Client: The target is the DUF4351 domain-containing protein from Polyangiaceae bacterium: MNTQEIMDRFQREAELRGERRGELRGELRGELRGRRNTILHLLRRKFGELPPNIAARIQAANADMLEKLEDKLLFASSLDEVFAP

The starting antibody Fv is: VH: QVQLQESGPGLVKPSQTLSLTCTVSGYSDLDWDPINWIRQHPGKGLEWIGYIVNEEVTAYNPSLKSRVTISRDTSKNQFSLKLSSVTAADTAVYYCARSDVSTMYWGQGTLVTVSS VL: DVVMTQSPLSLPVTLGQPASISCRSSQSLQLSNGETYLEWFQQRPGQSPRLLIYGVSNRYSGVPDRFSGSGSGTDFTLKISRVEAEDVGVYYCYQTSRNPETFGQGTKLEIK

Computed backbone of the complex, before any changes:
């Protein structure tokens, strides 16, 4: 295998790794979006209208925040309790 | 505790882009609390510019929406305000502020003067 | 946009006397969730604003109990039961029930 062939192979392998990383990132983003939408739907159904800045917090929530919200949503009697520390 | 500090040029020429940075220290939920930009014109009241939550969700005052961008910098604890095509009417003290559920933390503010 | 109108815009008060500041919104701030997102801020001379009251009537931590908030719908009031020298400054009402978030014009409290 000559120098040019080695360089071409290395470049192709780097491109494939980048493509796979992009696919995994897309799958994780899709999972978070789905969980965010579900929690938004449940909050609106349980408590009614959300102010825009509260809806924005849910739309940007990471996995740790979503887990906390899921735990609180079940038993919270008010919107304030959902977001209380 | 939570501290916010605005930084950037104090003087900007008309038609240029005003660019400010907010550094948020003590931030424990970077992706959750809105980071707001708010300004106060000399001898006047407060005007909400907009906020960003994480790097994906923004909201802007419609009066400024065509000229404003709020973004999160690669350092994750820095947030930027860019306001394009400035005029003397954009002279103000600019604040960043972090909204928690039951509180709001404000930076010191930084004066930006738009003048030739 | 929700327009927030404060009254009065200038409020001279004798030390030790009560003060009252009105804030009226152009739309109801109460959402169907039963909550009302109305806050009061104080800005002392040369300082950044600080939170006094959230959710219409809840005093933020460290705020003296001479400050109280009340109201509902479109009409809200901040009261100071006994004005002290340190209370000089500008007071703002602020709503986050709807975007854009909006402030009142401010009420300048002065000792006369």
């Amino acid at each position: 295998m000559n120098t040019q062939e080695i360089m071409d192979r290395f470049q192709r392998e780097a491109e494939l790794r980048g493509e796979r990383r992009g696919e995994l990132r897309g799958e994780l983003r899709g999972e978070l979006r789905g969980r965010r939408n579900t929690i938004l739907h449940l909050l609106r159904r349980k408590f009614g209208e959300l102010p825009p800045n509260i809806a924005a917090r849910i739309q940007a929530a990471n996995a740790d925040m979503l887990e906390k919200l899921e735990d609180k949503l079940l038993f919270a009697s008010s919107l304030d309790e959902v977001f209380a520390p | 505790q939570v501290q916010l500090q605005e930084s950037g040029p104090g003087l900007v020429k008309p038609s240029q882009t005003l660019s400010l940075t907010c550094t948020v220290s003590g931030y424990s939920d970077l992706d959750w609390d809105p980071i707001n930009w708010i300004r106060q014109h000399p001898g006047k009241g407060l005007e909400w510019i907009g906020y960003i939550v994480n790097e994906e969700v923004t909201a802007y005052n419609p009066s400024l929406k065509s000229r404003v961008t709020i973004s999160r910098d690669t350092s994750k604890n820095q947030f930027s305000l860019k306001l394009s095509s400035v005029t003397a009417a954009d002279t103000a003290v600019y604040y960043c502020a972090r909204s928690d559920v039951s509180t709001m933390y404000w930076g010191q503010g930084t004066l930006v003067t738009v003048s030739s | 946009d929700v327009v927030m109108t404060q009254s009065p815009l200038s409020l001279p008060v004798t030390l030790g006397q009560p003060a009252s500041i009105s804030c009226r919104s152009s739309q109801s701030l109460q959402l169907s969730n039963g909550e009302t997102y109305l806050e009061w801020f104080q800005q002392r001379p040369g300082q950044s604003p600080r939170l006094l009251i959230y959710g219409v009537s809840n005093r933020y931590s460290g705020v003296p109990d001479r400050f109280s908030g009340s109201g509902s719908g479109t009409d809200f009031t901040l009261k100071i039961s006994r004005v002290e020298a340190e209370d000089v400054g500008v007071y703002y009402c602020y709503q986050t029930s709807r975007n854009p978030e909006t402030f009142g014009q401010g009420t300048k409290l002065e000792i006369k």

Consultant: All structures and binding effects here are computed predictions that only experiments could confirm.

Client: Numbering each chain sequentially, with H: for heavy, L: for light and no prefix for the target, the first round is L:L31Y. The leucine rests on E49 and P51. Gain, loss, or wash?

Consultant: A large predicted loss. The variant cannot be placed reliably on the target, so its contacts are unknown. A bulky ring may fit poorly where the branched leucine sits.

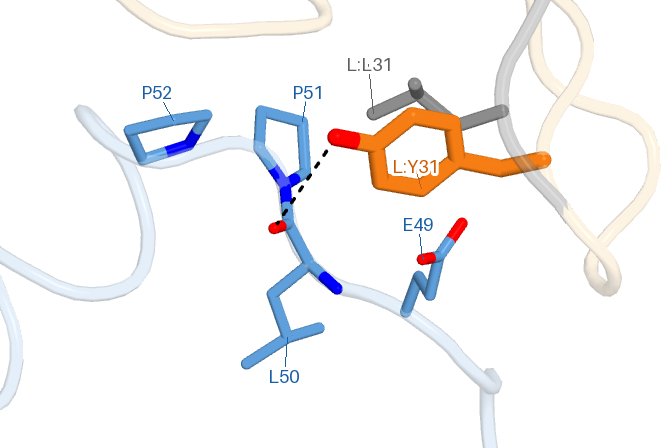
L:L31Y beside E49, L50, P51 and P52, with the old side chain gray, the new one orange and the target blue. Only one of the repeated predictions is pictured each time, with dashes for its possible hydrogen bonds; only those that persist from model to model count as bonds in the text.

Client: H:W32 lies against R57, M65, L69 and F83. Is binding gained or reduced with H:W32L?

Consultant: Gained, in the prediction, and this becomes the incumbent. Leucine keeps R57 and M65 while trading L69 and F83 for A60 and A61. H:L30 also reaches M65, and H:V101 reaches L79. A smaller hydrophobic side chain may let the heavy-chain loops settle more closely against the target's helices.

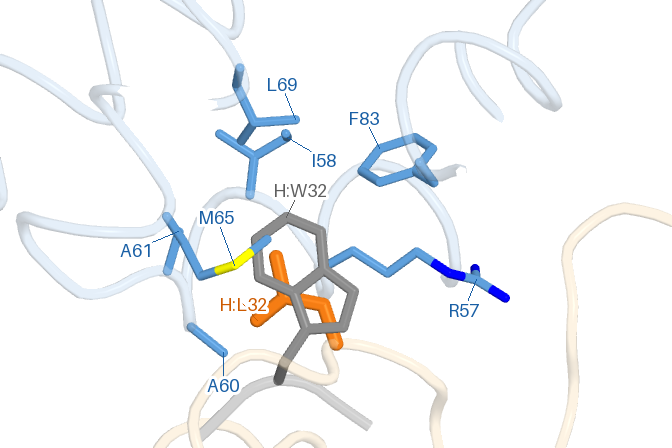
H:W32L among R57, A60, A61, M65, L69 and F83.

Client: H:D29 only grazes N62 and M65. If we introduce H:D29F, should we expect improvement?

Consultant: No, expect a steep decline. Phenylalanine finds no lasting partner. H:D100 gains a salt bridge to R57, but the hydrogen bonds from H:S99 to R57 and L:N33 to F47 disappear. The aspartate may matter more for loop shape than for direct contact.

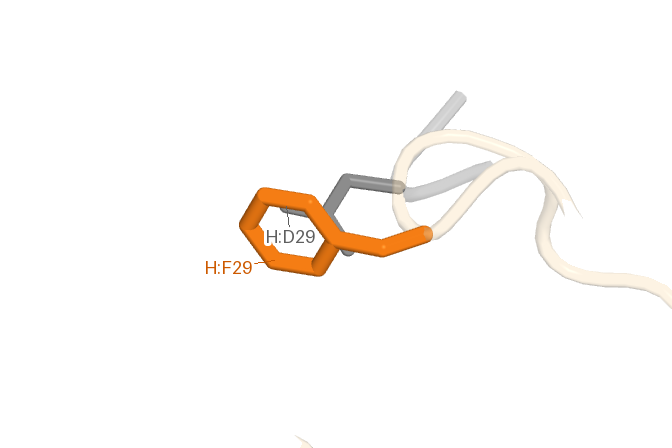
H:D29F, with no target residue near enough to draw.

Client: L:E101 hydrogen-bonds to N53. Quick check on L:E101Y: gain, loss, or wash?

Consultant: A heavy computed loss, with no dependable binding geometry. Tyrosine can also form hydrogen bonds, but its rigid ring probably cannot present a partner to N53 as glutamate does.

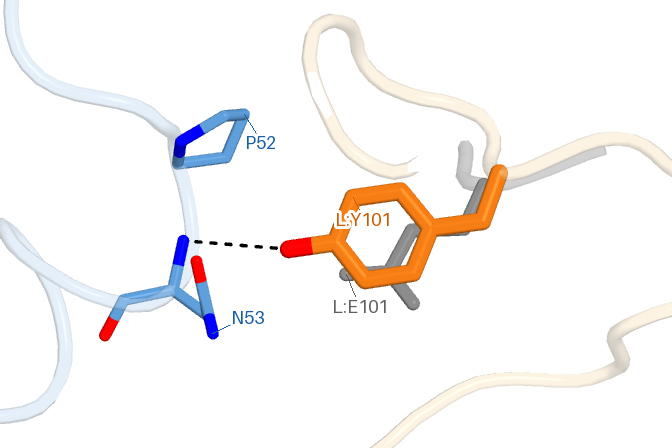
L:E101Y near P52 and N53.

Client: L:E35 has no consistent contact with the target. Does L:E35D strengthen or weaken binding?

Consultant: It strengthens predicted binding and joins H:W32L in the incumbent. Aspartate makes no consistent contact either. L:S32 now leans on E49, while L:R98 loses its salt bridge to that residue. The contacts do not clearly explain the gain.

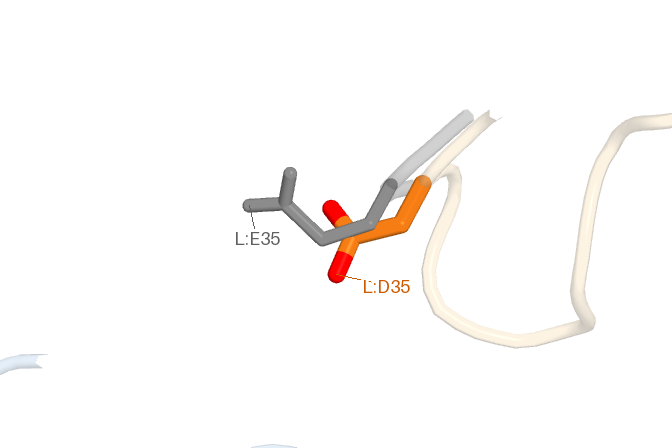
L:E35D, with no target residue within drawing range.

Client: H:P34 sits against R57. Should we expect H:P34D to improve the binder?

Consultant: No, expect a sharp decline, with no trustworthy placement on the target. An acid beside arginine looks attractive, but proline's ring restrains the backbone and offers a nonpolar surface, either of which may matter more than charge.

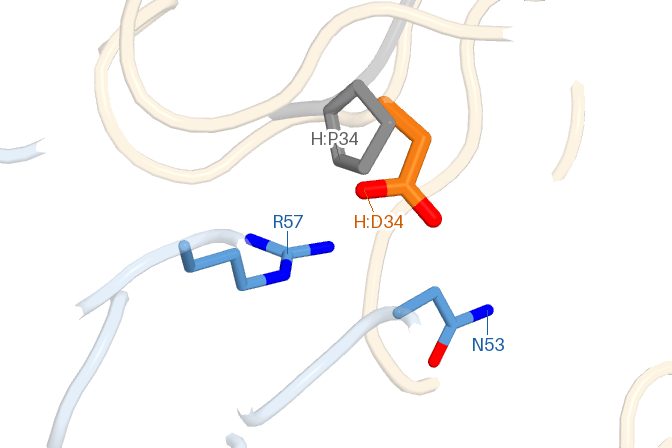
H:P34D overlaid on the earlier pose, near N53 and R57.

Client: H:V53 touches A56 and A60. Is H:V53L a gain, a loss, or a wash?

Consultant: A large modelled loss, and the docking becomes uncertain. The two alanines lie about a helical turn apart and allow a close approach, so there may be no room for leucine's extra carbon.

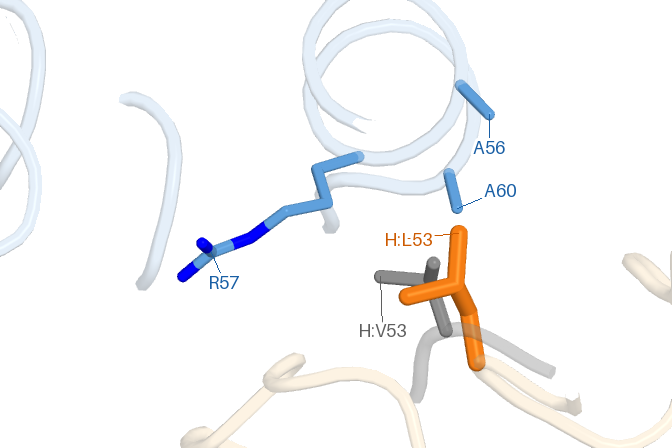
H:V53L facing A56, R57 and A60.

Client: H:N54 hydrogen-bonds to the A60 backbone and contacts M65. Is binding gained or reduced with H:N54D?

Consultant: Predicted binding is greatly reduced, and no reliable arrangement emerges. Asparagine can donate a hydrogen bond to a backbone carbonyl and charged aspartate cannot, which could explain why such a similar shape fares so poorly.

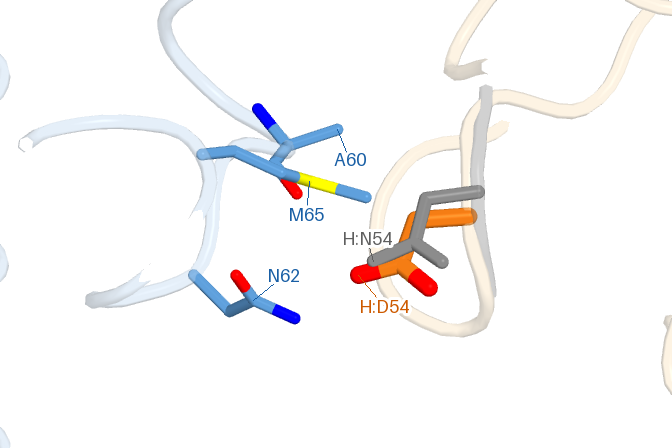
H:N54D overlaid on the earlier pose, near A60, N62 and M65.

Client: L:S97 just brushes P51 and P52. Would L:S97V improve things?

Consultant: No, expect a major decline. The new contacts cannot be assigned with confidence. Valine's branching may crowd the loop, or the serine hydroxyl may support its shape.

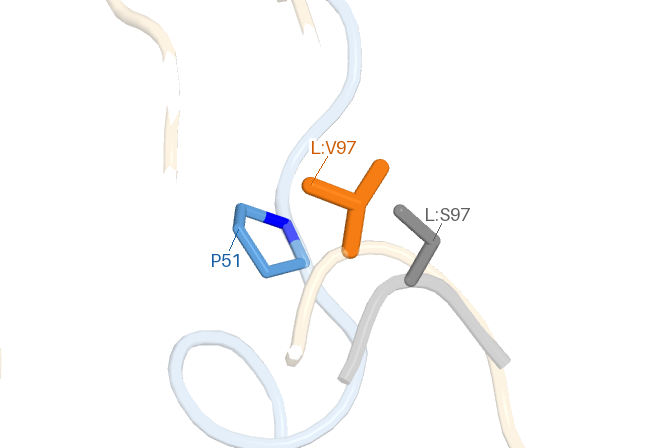
L:S97V beside P51.

Client: In the incumbent, H:L32 touches R57, A61, M65, L69 and F83. Gain, loss, or wash for H:L32R?

Consultant: A large predicted loss. Arginine hydrogen-bonds to the A60 backbone and lies along A60 and M65, giving up leucine's other partners. H:L30 loses D64 and M65, and H:V101 loses L79. This largely hydrophobic patch probably accommodates a charge badly, especially with the positive R57 nearby.

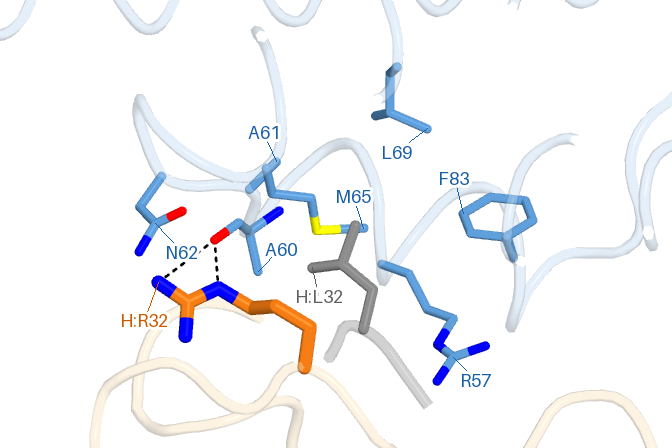
H:L32R among R57, A60, A61, M65, L69 and F83.

Client: L:Y37 rests on P51. Does binding rise or fall with L:Y37T?

Consultant: It is predicted to fall. Threonine still touches P51, but L:N33 loses a hydrogen bond to the E49 backbone. Aromatic faces pair well with proline rings, and threonine likely offers less surface.

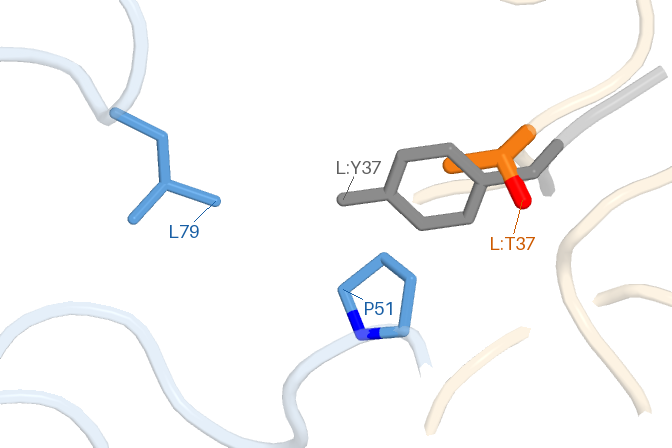
L:Y37T near P51 and L79.

Client: L:N99 lies against P52. If we introduce L:N99V, should the binder improve?

Consultant: No, expect a decline. Valine keeps P52, but L:E101 loses its hydrogen bond to N53 and H:L32 loses F83. Branching close to the backbone may shift this light-chain loop.

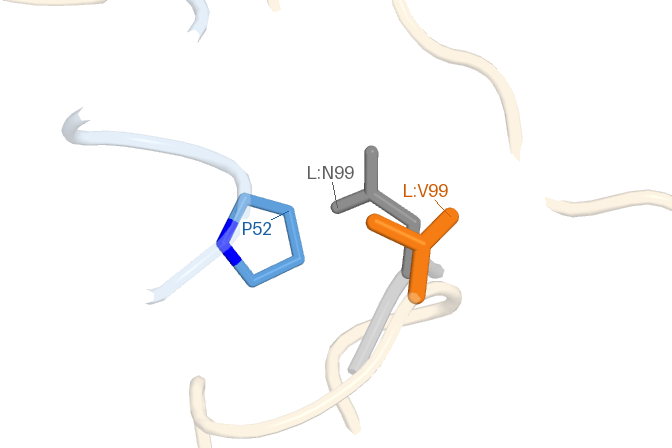
L:N99V beside P52.

Client: H:Y51 covers N53 and A56. Quick check on H:Y51V: gain, loss, or wash?

Consultant: A severe computed loss, leaving the binder's position unresolved. Valine is probably too short to span the stretch of helix that the tyrosine ring covers.

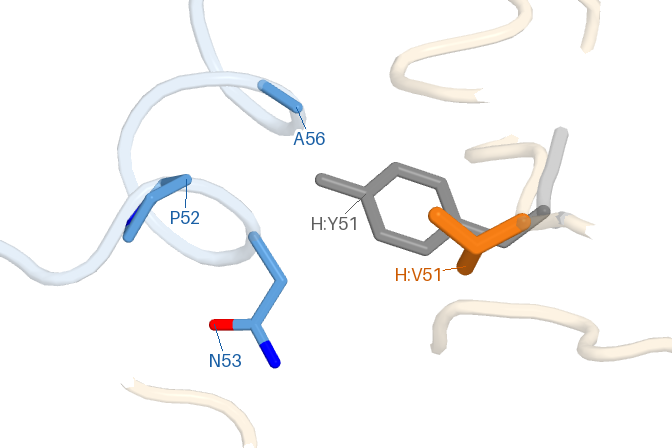
H:Y51V overlaid on the earlier pose, near P52, N53 and A56.

Client: Back to L:L31, on E49 and P51. Is binding gained or reduced with L:L31F?

Consultant: Sharply reduced, by prediction. Phenylalanine touches E49, L50 and P51, yet L:S32 loses its backbone hydrogen bond to E49, H:S102 its bond to D80, and H:V101 its contact with L79. Making room for a ring may displace both chains, which would also fit the tyrosine result.

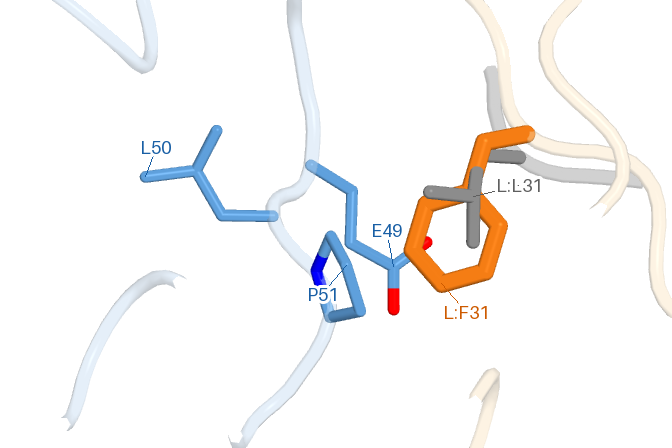
L:L31F near E49, L50 and P51, with the old binder overlaid on the new pose.

Client: H:L32 still contacts R57, A61, M65, L69 and F83. Should we expect improvement from H:L32V?

Consultant: No, expect no meaningful change, so leucine stays. Valine retains all those partners except L69. With tryptophan and arginine both behind leucine, the position seems to prefer a compact aliphatic side chain without demanding an exact length.

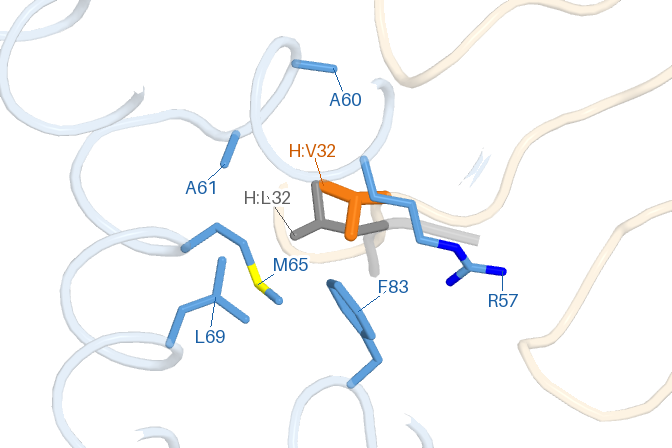
H:L32V among R57, A60, A61, M65, L69 and F83.

Client: H:P34E replaces the proline resting on R57. Gain, loss, or wash?

Consultant: A large predicted loss, without a credible model of the complex. Glutamate reaches farther than aspartate and also fares badly, suggesting that proline's shape matters or that an acid is unwelcome here.

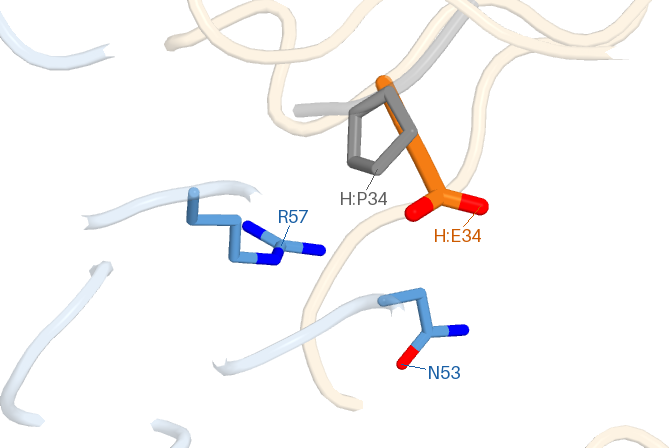
H:P34E overlaid on the earlier pose, near N53 and R57.

Client: L:L31N makes the side chain on E49 and P51 polar. Is binding gained or reduced?

Consultant: Modelled binding is much reduced. Asparagine hydrogen-bonds to the F47 and E49 backbones but lets go of P51, and L:S32 loses a hydrogen bond to E49. Together with the aromatic edits, this suggests that both leucine's size and its nonpolar character count.

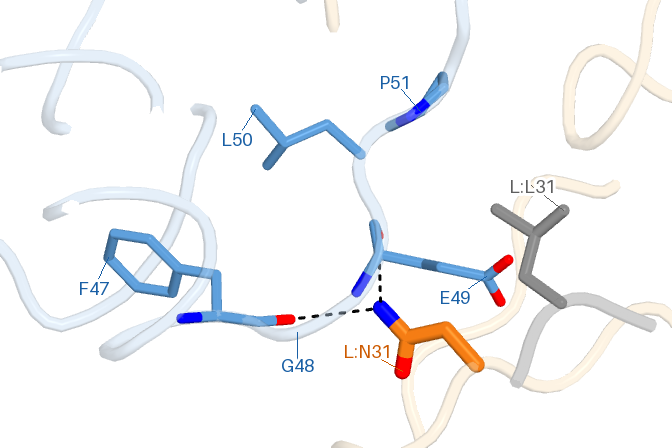
L:L31N beside F47, G48, E49, L50 and P51.

Client: H:S99 hydrogen-bonds to R57 through its own backbone. If we introduce H:S99R, should we expect improvement?

Consultant: Yes, improvement is expected, and this becomes the incumbent. The backbone bond persists, the arginine side chain shows no new target contact, and H:L32 loses F83. These contacts leave the gain unexplained.

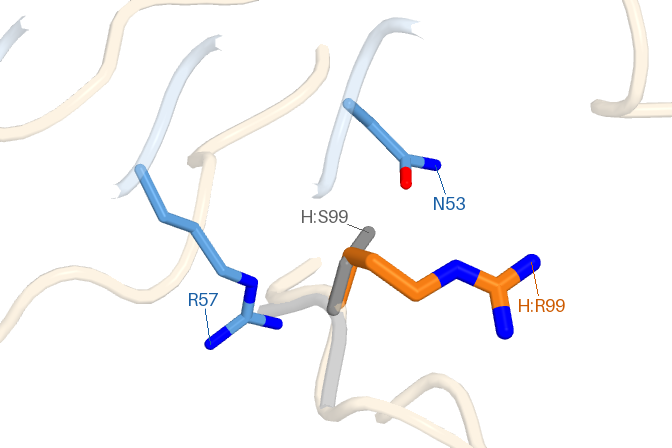
H:S99R near N53 and R57.

Client: Which design is best overall?

Consultant: H:W32L + L:E35D + H:S99R, predicted to be far better than the start: VH: QVQLQESGPGLVKPSQTLSLTCTVSGYSDLDLDPINWIRQHPGKGLEWIGYIVNEEVTAYNPSLKSRVTISRDTSKNQFSLKLSSVTAADTAVYYCARRDVSTMYWGQGTLVTVSS VL: DVVMTQSPLSLPVTLGQPASISCRSSQSLQLSNGDTYLEWFQQRPGQSPRLLIYGVSNRYSGVPDRFSGSGSGTDFTLKISRVEAEDVGVYYCYQTSRNPETFGQGTKLEIK

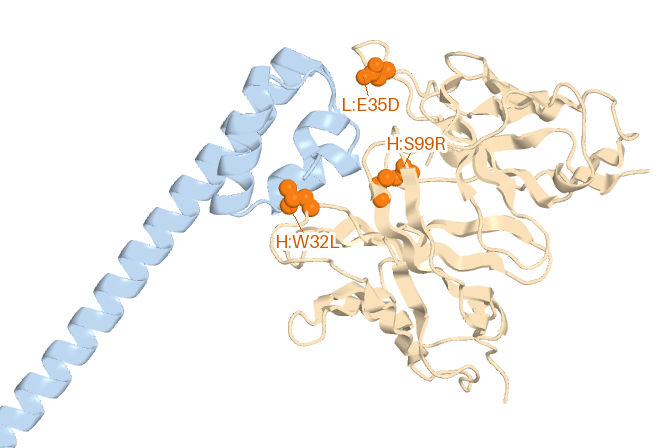
The final complex, with the target pale blue, the binder pale orange and the changed side chains as orange spheres.

Client: What does this target want from a binder?

Consultant: On its helices, the predictions favor compact nonpolar side chains: leucine or valine at H:32 against R57, A61 and M65, and valine at H:53 against A56 and A60. They also favor keeping the ring of H:Y51, the amide of H:N54, and H:P34 against R57. The H:D33 salt bridge to R57 and the contacts of H:V101 around L79 and F83 add to the modelled interface, though no edit tests them directly.

Around the target loop from G48 to P51 and the start of the next helix, they favor leucine at L:31, tyrosine at L:37, and the polar L:S97, L:N99 and L:E101. Aspartate at L:35 and arginine at H:99 help for unclear reasons.

They argue against aromatics at L:31, L:101 or H:29, extra bulk at H:53 or L:97, arginine at H:32, and acids at H:34 or H:54. They also disfavor trading a snug nonpolar contact for new hydrogen bonds, as L:L31N and H:L32R do.